Student: How can a minibinder grip a helical surface where greasy side chains lie among polar ones, covering the former without stranding the latter away from water? That is the problem at this site on an Enterococcus VRR-NUC domain-containing protein.

The target: MNELDLQKQIRNSLKVIGHDCWKVDTGPVKRASHKQMNIEKGFPDLFGFRKDDKRIFFIEIKMPKGKLKQEQKEFLLDKNRKGCLNGVARNLVEAIEIIQGTRTIENELEEEK

The starting binder: QNVDFDDIKKEIEDYLKKNYKLSPKSINIHAYYAALMFALAIQEIKKNGGSDDYKDEAFEKAYKQIVENTGVKDEKIKKGYKKIFDKQLKKAQ

Predicted starting complex, target first:
């Protein structure tokens, strides 16, 4: 399973549960791509609203050994301070923990140490 | 007809509450993962127009994933889950 397949699995699972969940194309800015130039640096792969209370969530998807870019860390830290659901998921269980509020970017930073 | 995750979760919660002494938090967590695996399996069955043999294989795969995600392997639970899965699959059709 590659990272794109994991993103699709997590997105579909969150939608099946009933959350609003969208994929964001965060790839390198293309020349003449106005929309990509408007996307904030470090914006994560998935975002949406938790069905239960409409809390916004931000989820970055990584392979088991994948590393965060600095701008991805800064984005998620900012959202964590603002009280958004947030984090890095390397599997479905971790994505569910983010949605439940028991995993955040802080967990990722602890594990990198 | 979309899969009803909340209805599946409630039925699993009720089953666990009736048959086991688990904390409310434990029941919620176990039912959440089990309902997700059932919902995904039912969604795939509906997409593929599955046969009766395919439906049994889909349950076995979902149950294996439930065991992997929760660490709970129990034949009484499996039998109860199979009854719930079959009921929920019928509702989704």
């Amino acid at each position: 399973m590659n990272e794109l397949d994991l993103q699709k699995q997590i997105r579909n699972s969150l939608k099946v549960i009933g959350h609003d969940c969208w994929k964001v194309d965060t790839g390198p800015v293309k020349r003449a791509s106005h929309k990509q130039m408007n996307i904030e640096k470090g914006f994560p792969d998935l975002f949406g609203f938790r069905k239960d209370d409409k809390r916004i969530f931000f989820i970055e998807i990584k392979m088991p050994k994948g590393k965060l870019k600095q701008e991805q860390k800064e984005f998620l830290l900012d959202k964590n301070r603002k009280g958004c659901l947030n984090g890095v998921a390397r599997n479905l269980v971790e994505a569910i923990e983010i949605i439940q509020g028991t995993r955040t970017i802080e967990n990722e930073l602890e594990e990198e140490k | 007809q979309n899969v009803d995750f909340d209805d599946i979760k409630k039925e699993i919660e009720d089953y666990l509450k009736k048959n086991y002494k688990l904390s409310p938090k434990s029941i919620n967590i176990h039912a959440y993962y089990a309902a997700l695996m059932f919902a995904l399996a039912i969604q795939e069955i509906k997409k593929n127009g599955g046969s009766d043999d395919y439906k049994d294989e889909a349950f076995e795969k979902a149950y294996k994933q439930i065991v992997e995600n929760t660490g709970v392997k129990d034949e009484k639970i499996k039998k109860g889950y199979k009854k719930i899965f079959d009921k929920q699959l019928k509702k989704a059709q």

Tutor: Each mutant is compared with the parent sequence, meaning the best design so far. All structures and binding outcomes here are computer predictions, not measurements.

Student: What does Q to S at position 43, in the binder's second helix, do?

Tutor: Q43 hydrogen-bonds to the target's N12. The mutation is predicted to be deleterious. Serine makes no lasting contact, probably because it is too short to reach.

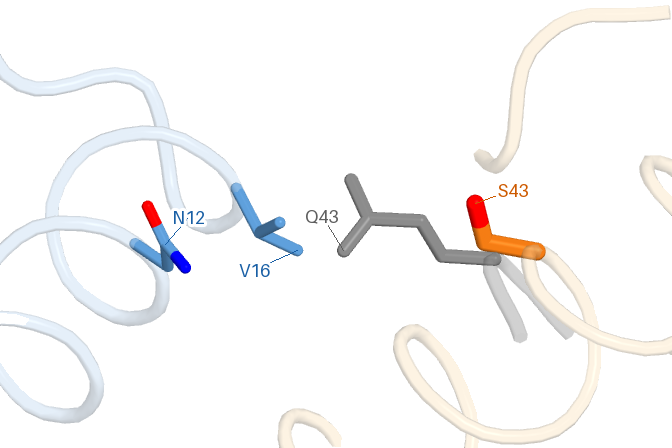
Q to S at position 43, with the old side chain gray, the new one orange, and target N12 and V16 blue. Only one of the repeated predictions is pictured each time, with dashes for its possible hydrogen bonds; some don't hold up in repeat predictions, and the text doesn't count them.

Student: And L to I at position 40, where leucine rests against target V16?

Tutor: The prediction is deleterious. Isoleucine still meets V16, and binder N28, Y33 and L36 gain contacts with target Q100, L92 and V16, respectively. Contacts don't explain the loss, though branching near the backbone may suit this helix less well.

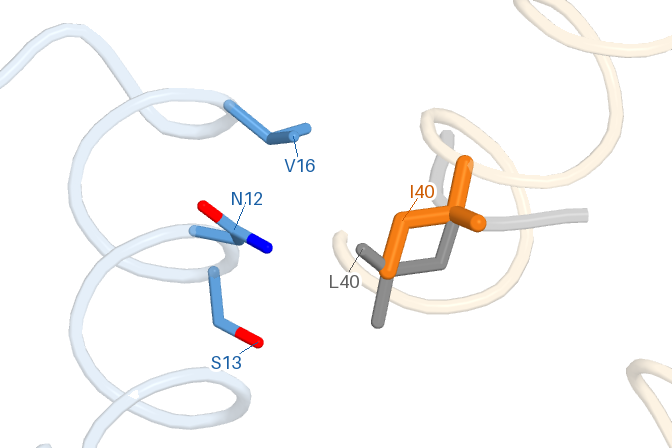
L to I at position 40, beside target N12, S13 and V16.

Student: Binder A39 only grazes target V16. What about A to F at position 39?

Tutor: That is predicted to be strongly deleterious. No reliable binding arrangement emerges, perhaps because the ring has no room.

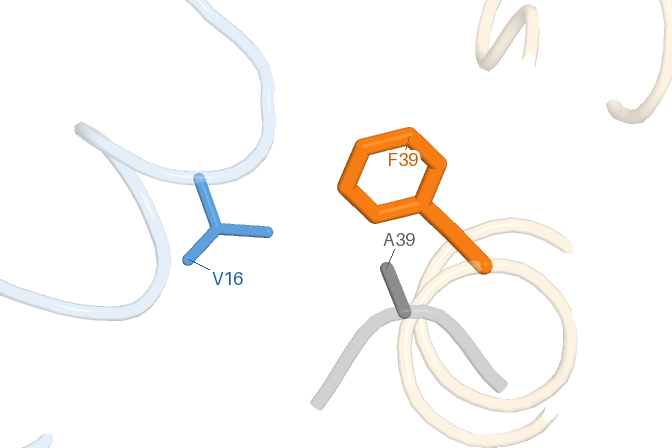
A to F at position 39, beside target V16.

Student: What of L to K at position 36?

Tutor: L36 nestles against target S13, I17 and L92. Lysine is predicted to be highly deleterious, and the binder's placement becomes uncertain. Burying a charge in this largely nonpolar patch is probably costly.

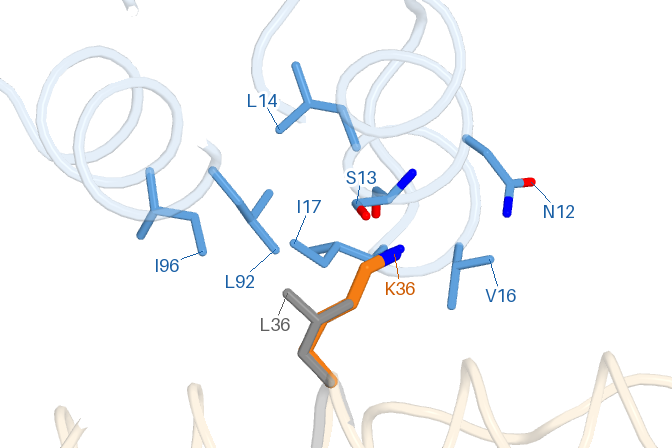
L to K at position 36, overlaid on the parent's pose, with target residues including S13, I17 and L92.

Student: Suppose the glutamine bonded to target N12 changes by Q to M at position 43?

Tutor: A deleterious effect is predicted. Methionine lies against target V16, and binder N28 hydrogen-bonds to target Q100, but these apparently don't replace glutamine's polar contact.

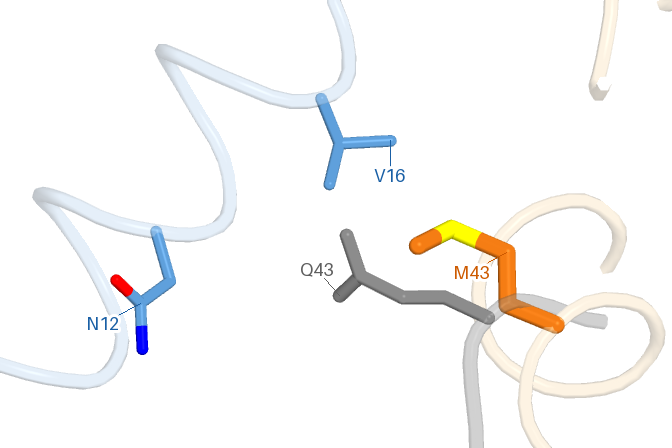
Q to M at position 43, beside target N12 and V16.

Student: How about G to S at position 50, a binder loop residue with no stable target contact?

Tutor: This is predicted to be beneficial, so S50 joins the parent sequence. Serine makes no stable contact either; it may help by restraining the loop.

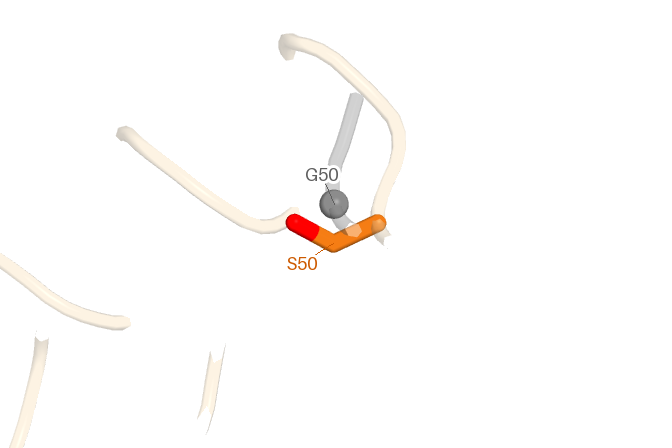
G to S at position 50, with no target residue nearby.

Student: And I to S at position 29, in the second helix?

Tutor: I29 has no persistent partner on the target. The prediction is beneficial, and S29 is carried forward too. It gains no partner, so contacts leave the improvement unexplained.

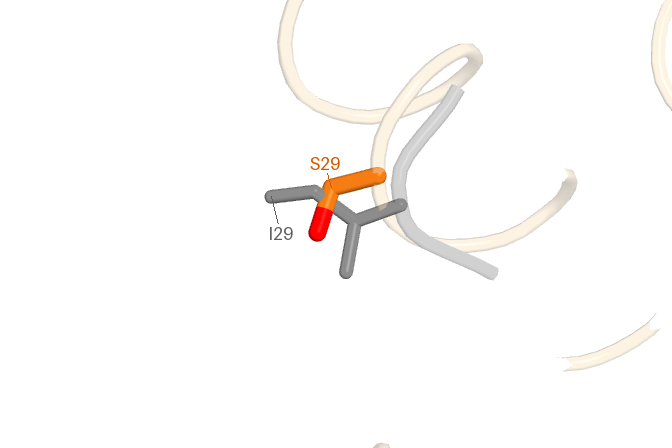
I to S at position 29, with no target residue close enough to show.

Student: Binder Y32 lies against target I17 and I96. What follows from Y to Q at position 32?

Tutor: It is predicted to be severely deleterious, leaving no dependable pose. A smaller, polar amide probably cannot cover those isoleucines as the ring does.

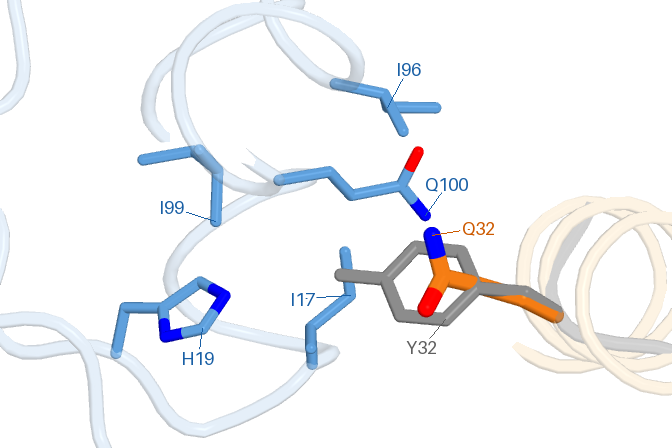
Y to Q at position 32, overlaid on the parent's pose, with target residues including I17, H19 and I96.

Student: What about L to M at position 36?

Tutor: In the current parent sequence, L36 touches target S13, I17, L92 and I96. Methionine is predicted to be strongly deleterious. It keeps the nonpolar partners but loses S13, suggesting that leucine's branched shape matters as well as its greasiness.

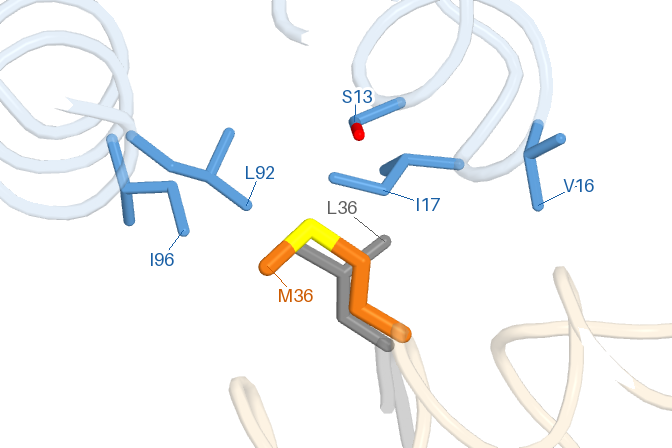
L to M at position 36, among target S13, V16, I17, L92 and I96.

Student: In the binder's first helix, F5 leans on target I17. How does F to V at position 5 fare?

Tutor: A large deleterious effect is predicted, with no trustworthy model of the complex. Valine is probably too short to reach I17 from that helix.

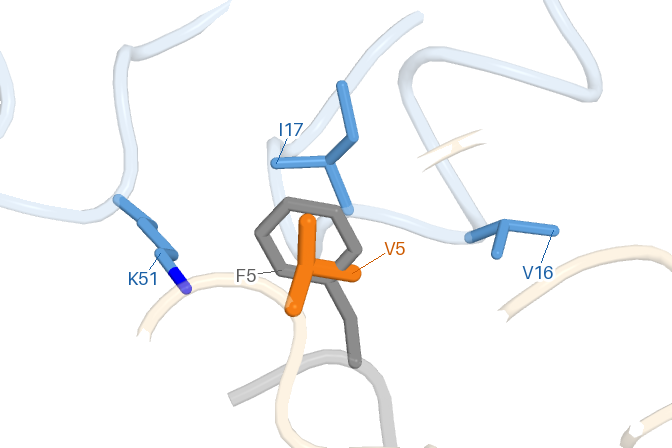
F to V at position 5, with target V16, I17 and K51.

Student: And L to G at position 40, replacing the leucine against target V16?

Tutor: That is predicted to be very deleterious, and the binder cannot be placed with confidence. Glycine removes the side chain covering V16 and may also loosen the helix.

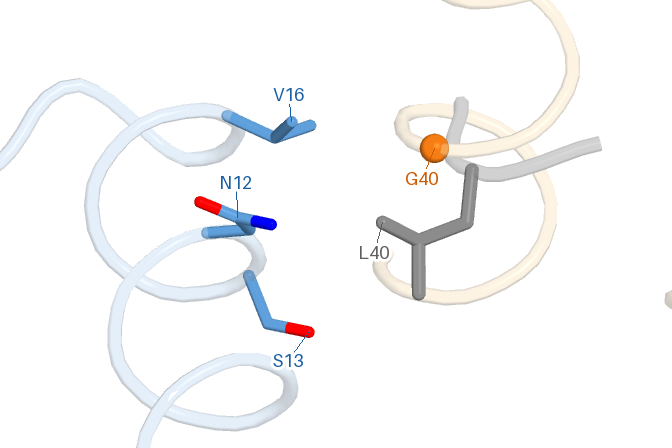
L to G at position 40, with target N12, S13 and V16.

Student: What does Y to R at position 33 do?

Tutor: In this parent sequence, Y33 only brushes target V93 and I96. The mutation is predicted to be deleterious. Arginine brushes V93 alone, while binder N69 gains contact with that valine. A flexible, charged chain probably suits this nonpolar surface less than a ring.

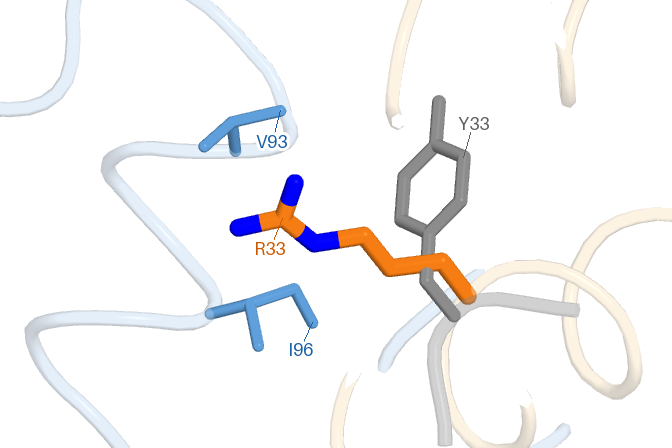
Y to R at position 33, beside target V93 and I96.

Student: Binder M37 lightly touches target L92. What about M to Q at position 37?

Tutor: The predicted effect is beneficial, and Q37 enters the parent sequence. Glutamine touches L92 just as lightly, while binder A39 settles against target V16 and binder Q43 loses its hydrogen bond to target N12. The helix may sit a little differently, and that bond appears dispensable in this setting.

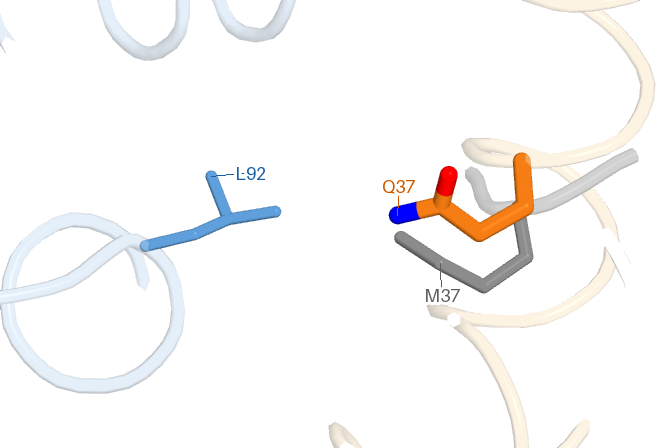
M to Q at position 37, beside target L92.

Student: How about G to A at position 80, in the fourth helix, where glycine has no steady target partner?

Tutor: It is predicted to be deleterious. Alanine has no partner either. Binder Y32 gains a hydrogen bond to target H19 and binder L36 reaches target I96, but binder A39 loses its packing against target V16. The added methyl might shift the binder's helices.

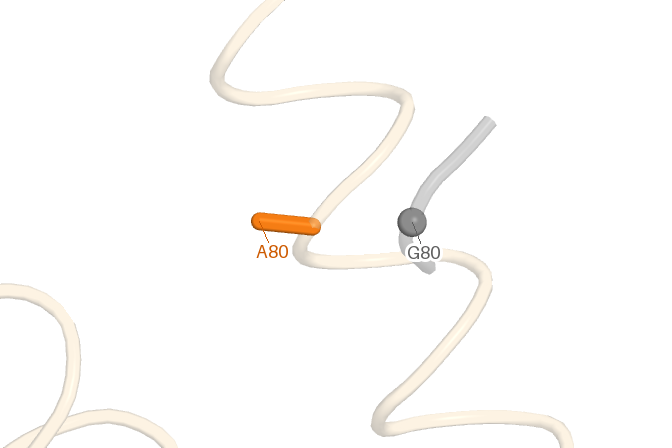
G to A at position 80, with no target residue nearby.

Student: And K to S at position 73, a loop lysine without a lasting target contact?

Tutor: Deleterious, by the prediction. Serine also makes none, so the interface offers no explanation.

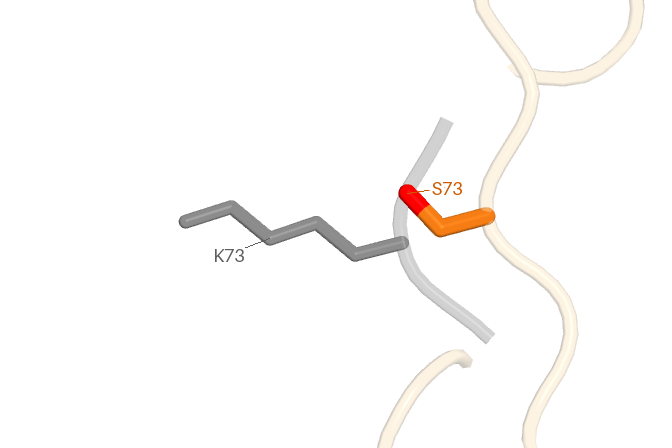
K to S at position 73, with no target residue in range.

Student: What happens with V to A at position 67, in the third helix?

Tutor: V67 doesn't consistently touch the target. Alanine is predicted to be deleterious, and doesn't either. Binder Y32 and Q43 gain hydrogen bonds to target H19 and N12, while binder Y33 and A39 lose packing against target V93 and V16. Valine may support the binding face from within the fold.

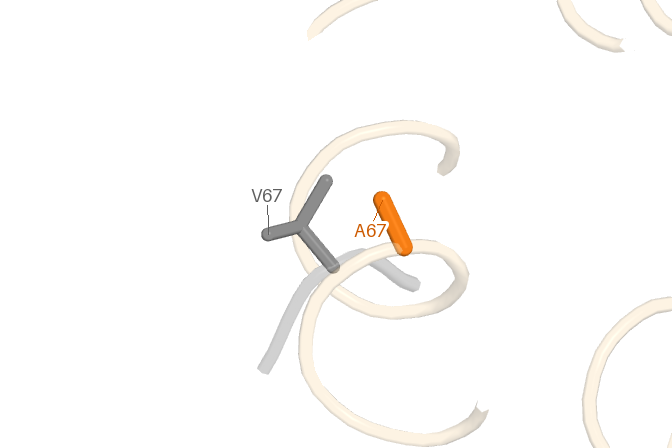
V to A at position 67, with no target residue nearby.

Student: What of L to A at position 36, where leucine now meets target S13, I17 and L92?

Tutor: The prediction is strongly deleterious. Alanine keeps only I17, and binder A39 loses its packing against target V16. Binder Y32 picks up target H19 and Q100, and binder Y33 picks up target L92, but these apparently cannot make up for leucine's missing bulk.

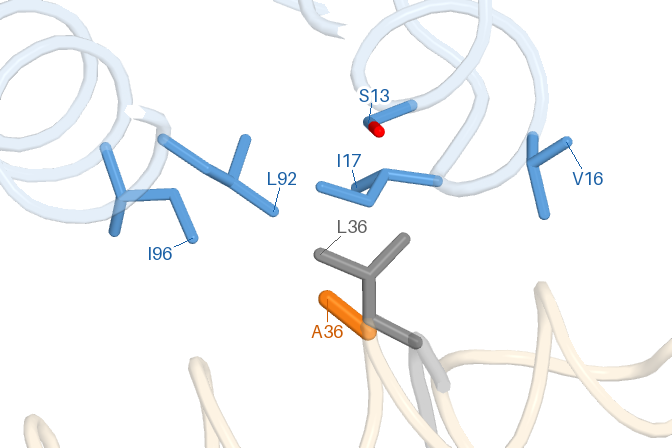
L to A at position 36, among target S13, V16, I17, L92 and I96.

Student: And D to G at position 7, a first-helix aspartate with no stable target contact?

Tutor: That is predicted to be neutral, so the parent sequence keeps D7. Glycine finds no partner either, consistent with a position that contributes little to the interface.

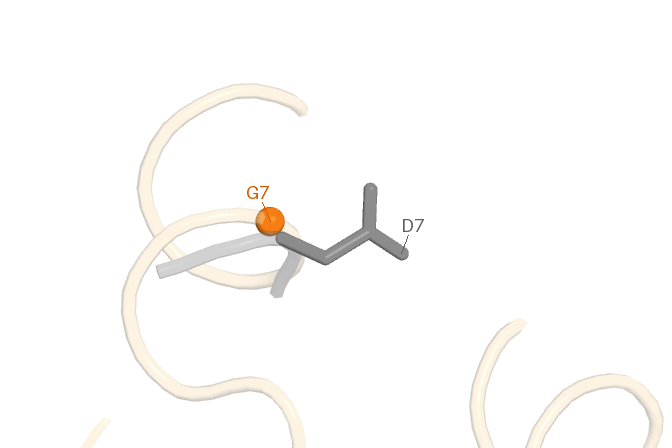
D to G at position 7, with no target residue close enough to show.

Student: Which design comes out best overall?

Tutor: The one combining G to S at position 50, I to S at position 29 and M to Q at position 37. Its predicted binding is far better than the starting binder's, and its interface is modelled with confidence.

Its sequence: QNVDFDDIKKEIEDYLKKNYKLSPKSINSHAYYAALQFALAIQEIKKNGSSDDYKDEAFEKAYKQIVENTGVKDEKIKKGYKKIFDKQLKKAQ

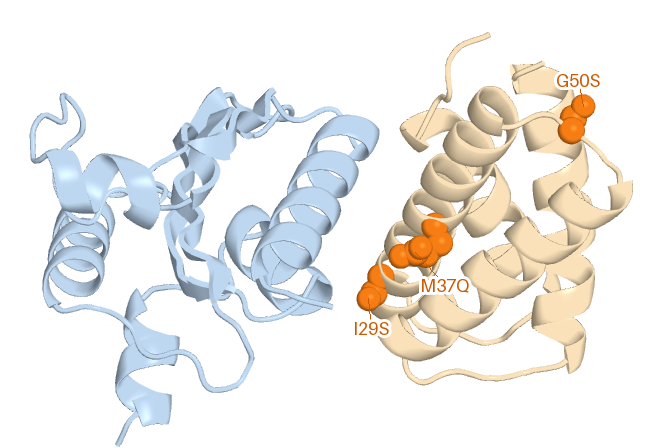
The final complex, with the target pale blue, the binder pale orange, and side chains that differ from the start as orange spheres.

Student: So what does this target want from a binder?

Tutor: The predictions favor closely fitted nonpolar side chains, mostly along the binder's second helix. At position 36 they favor leucine against target S13, I17 and L92; lysine, methionine and alanine all fall far short. Target V16 is best covered by leucine at binder position 40, rather than isoleucine or glycine, with a small alanine at 39. Aromatic rings are favored around these: binder F5 on target I17, binder Y32 on target I17 and I96, and binder Y33 on target V93 and I96.

Among polar residues, binder D6 keeps a salt bridge to target K51, though no mutant tests its worth. Glutamine is preferred to serine or methionine at binder position 43, even though its hydrogen bond is absent from the best design.

The predicted gains come from uncharged polar residues at positions with little or no target contact, but other mutations away from the interface are neutral or deleterious, so that is no general recipe. Above all, the predictions favor preserving the nonpolar face, and they disfavor adding charge to it, crowding it or hollowing it out, even when new hydrogen bonds appear elsewhere.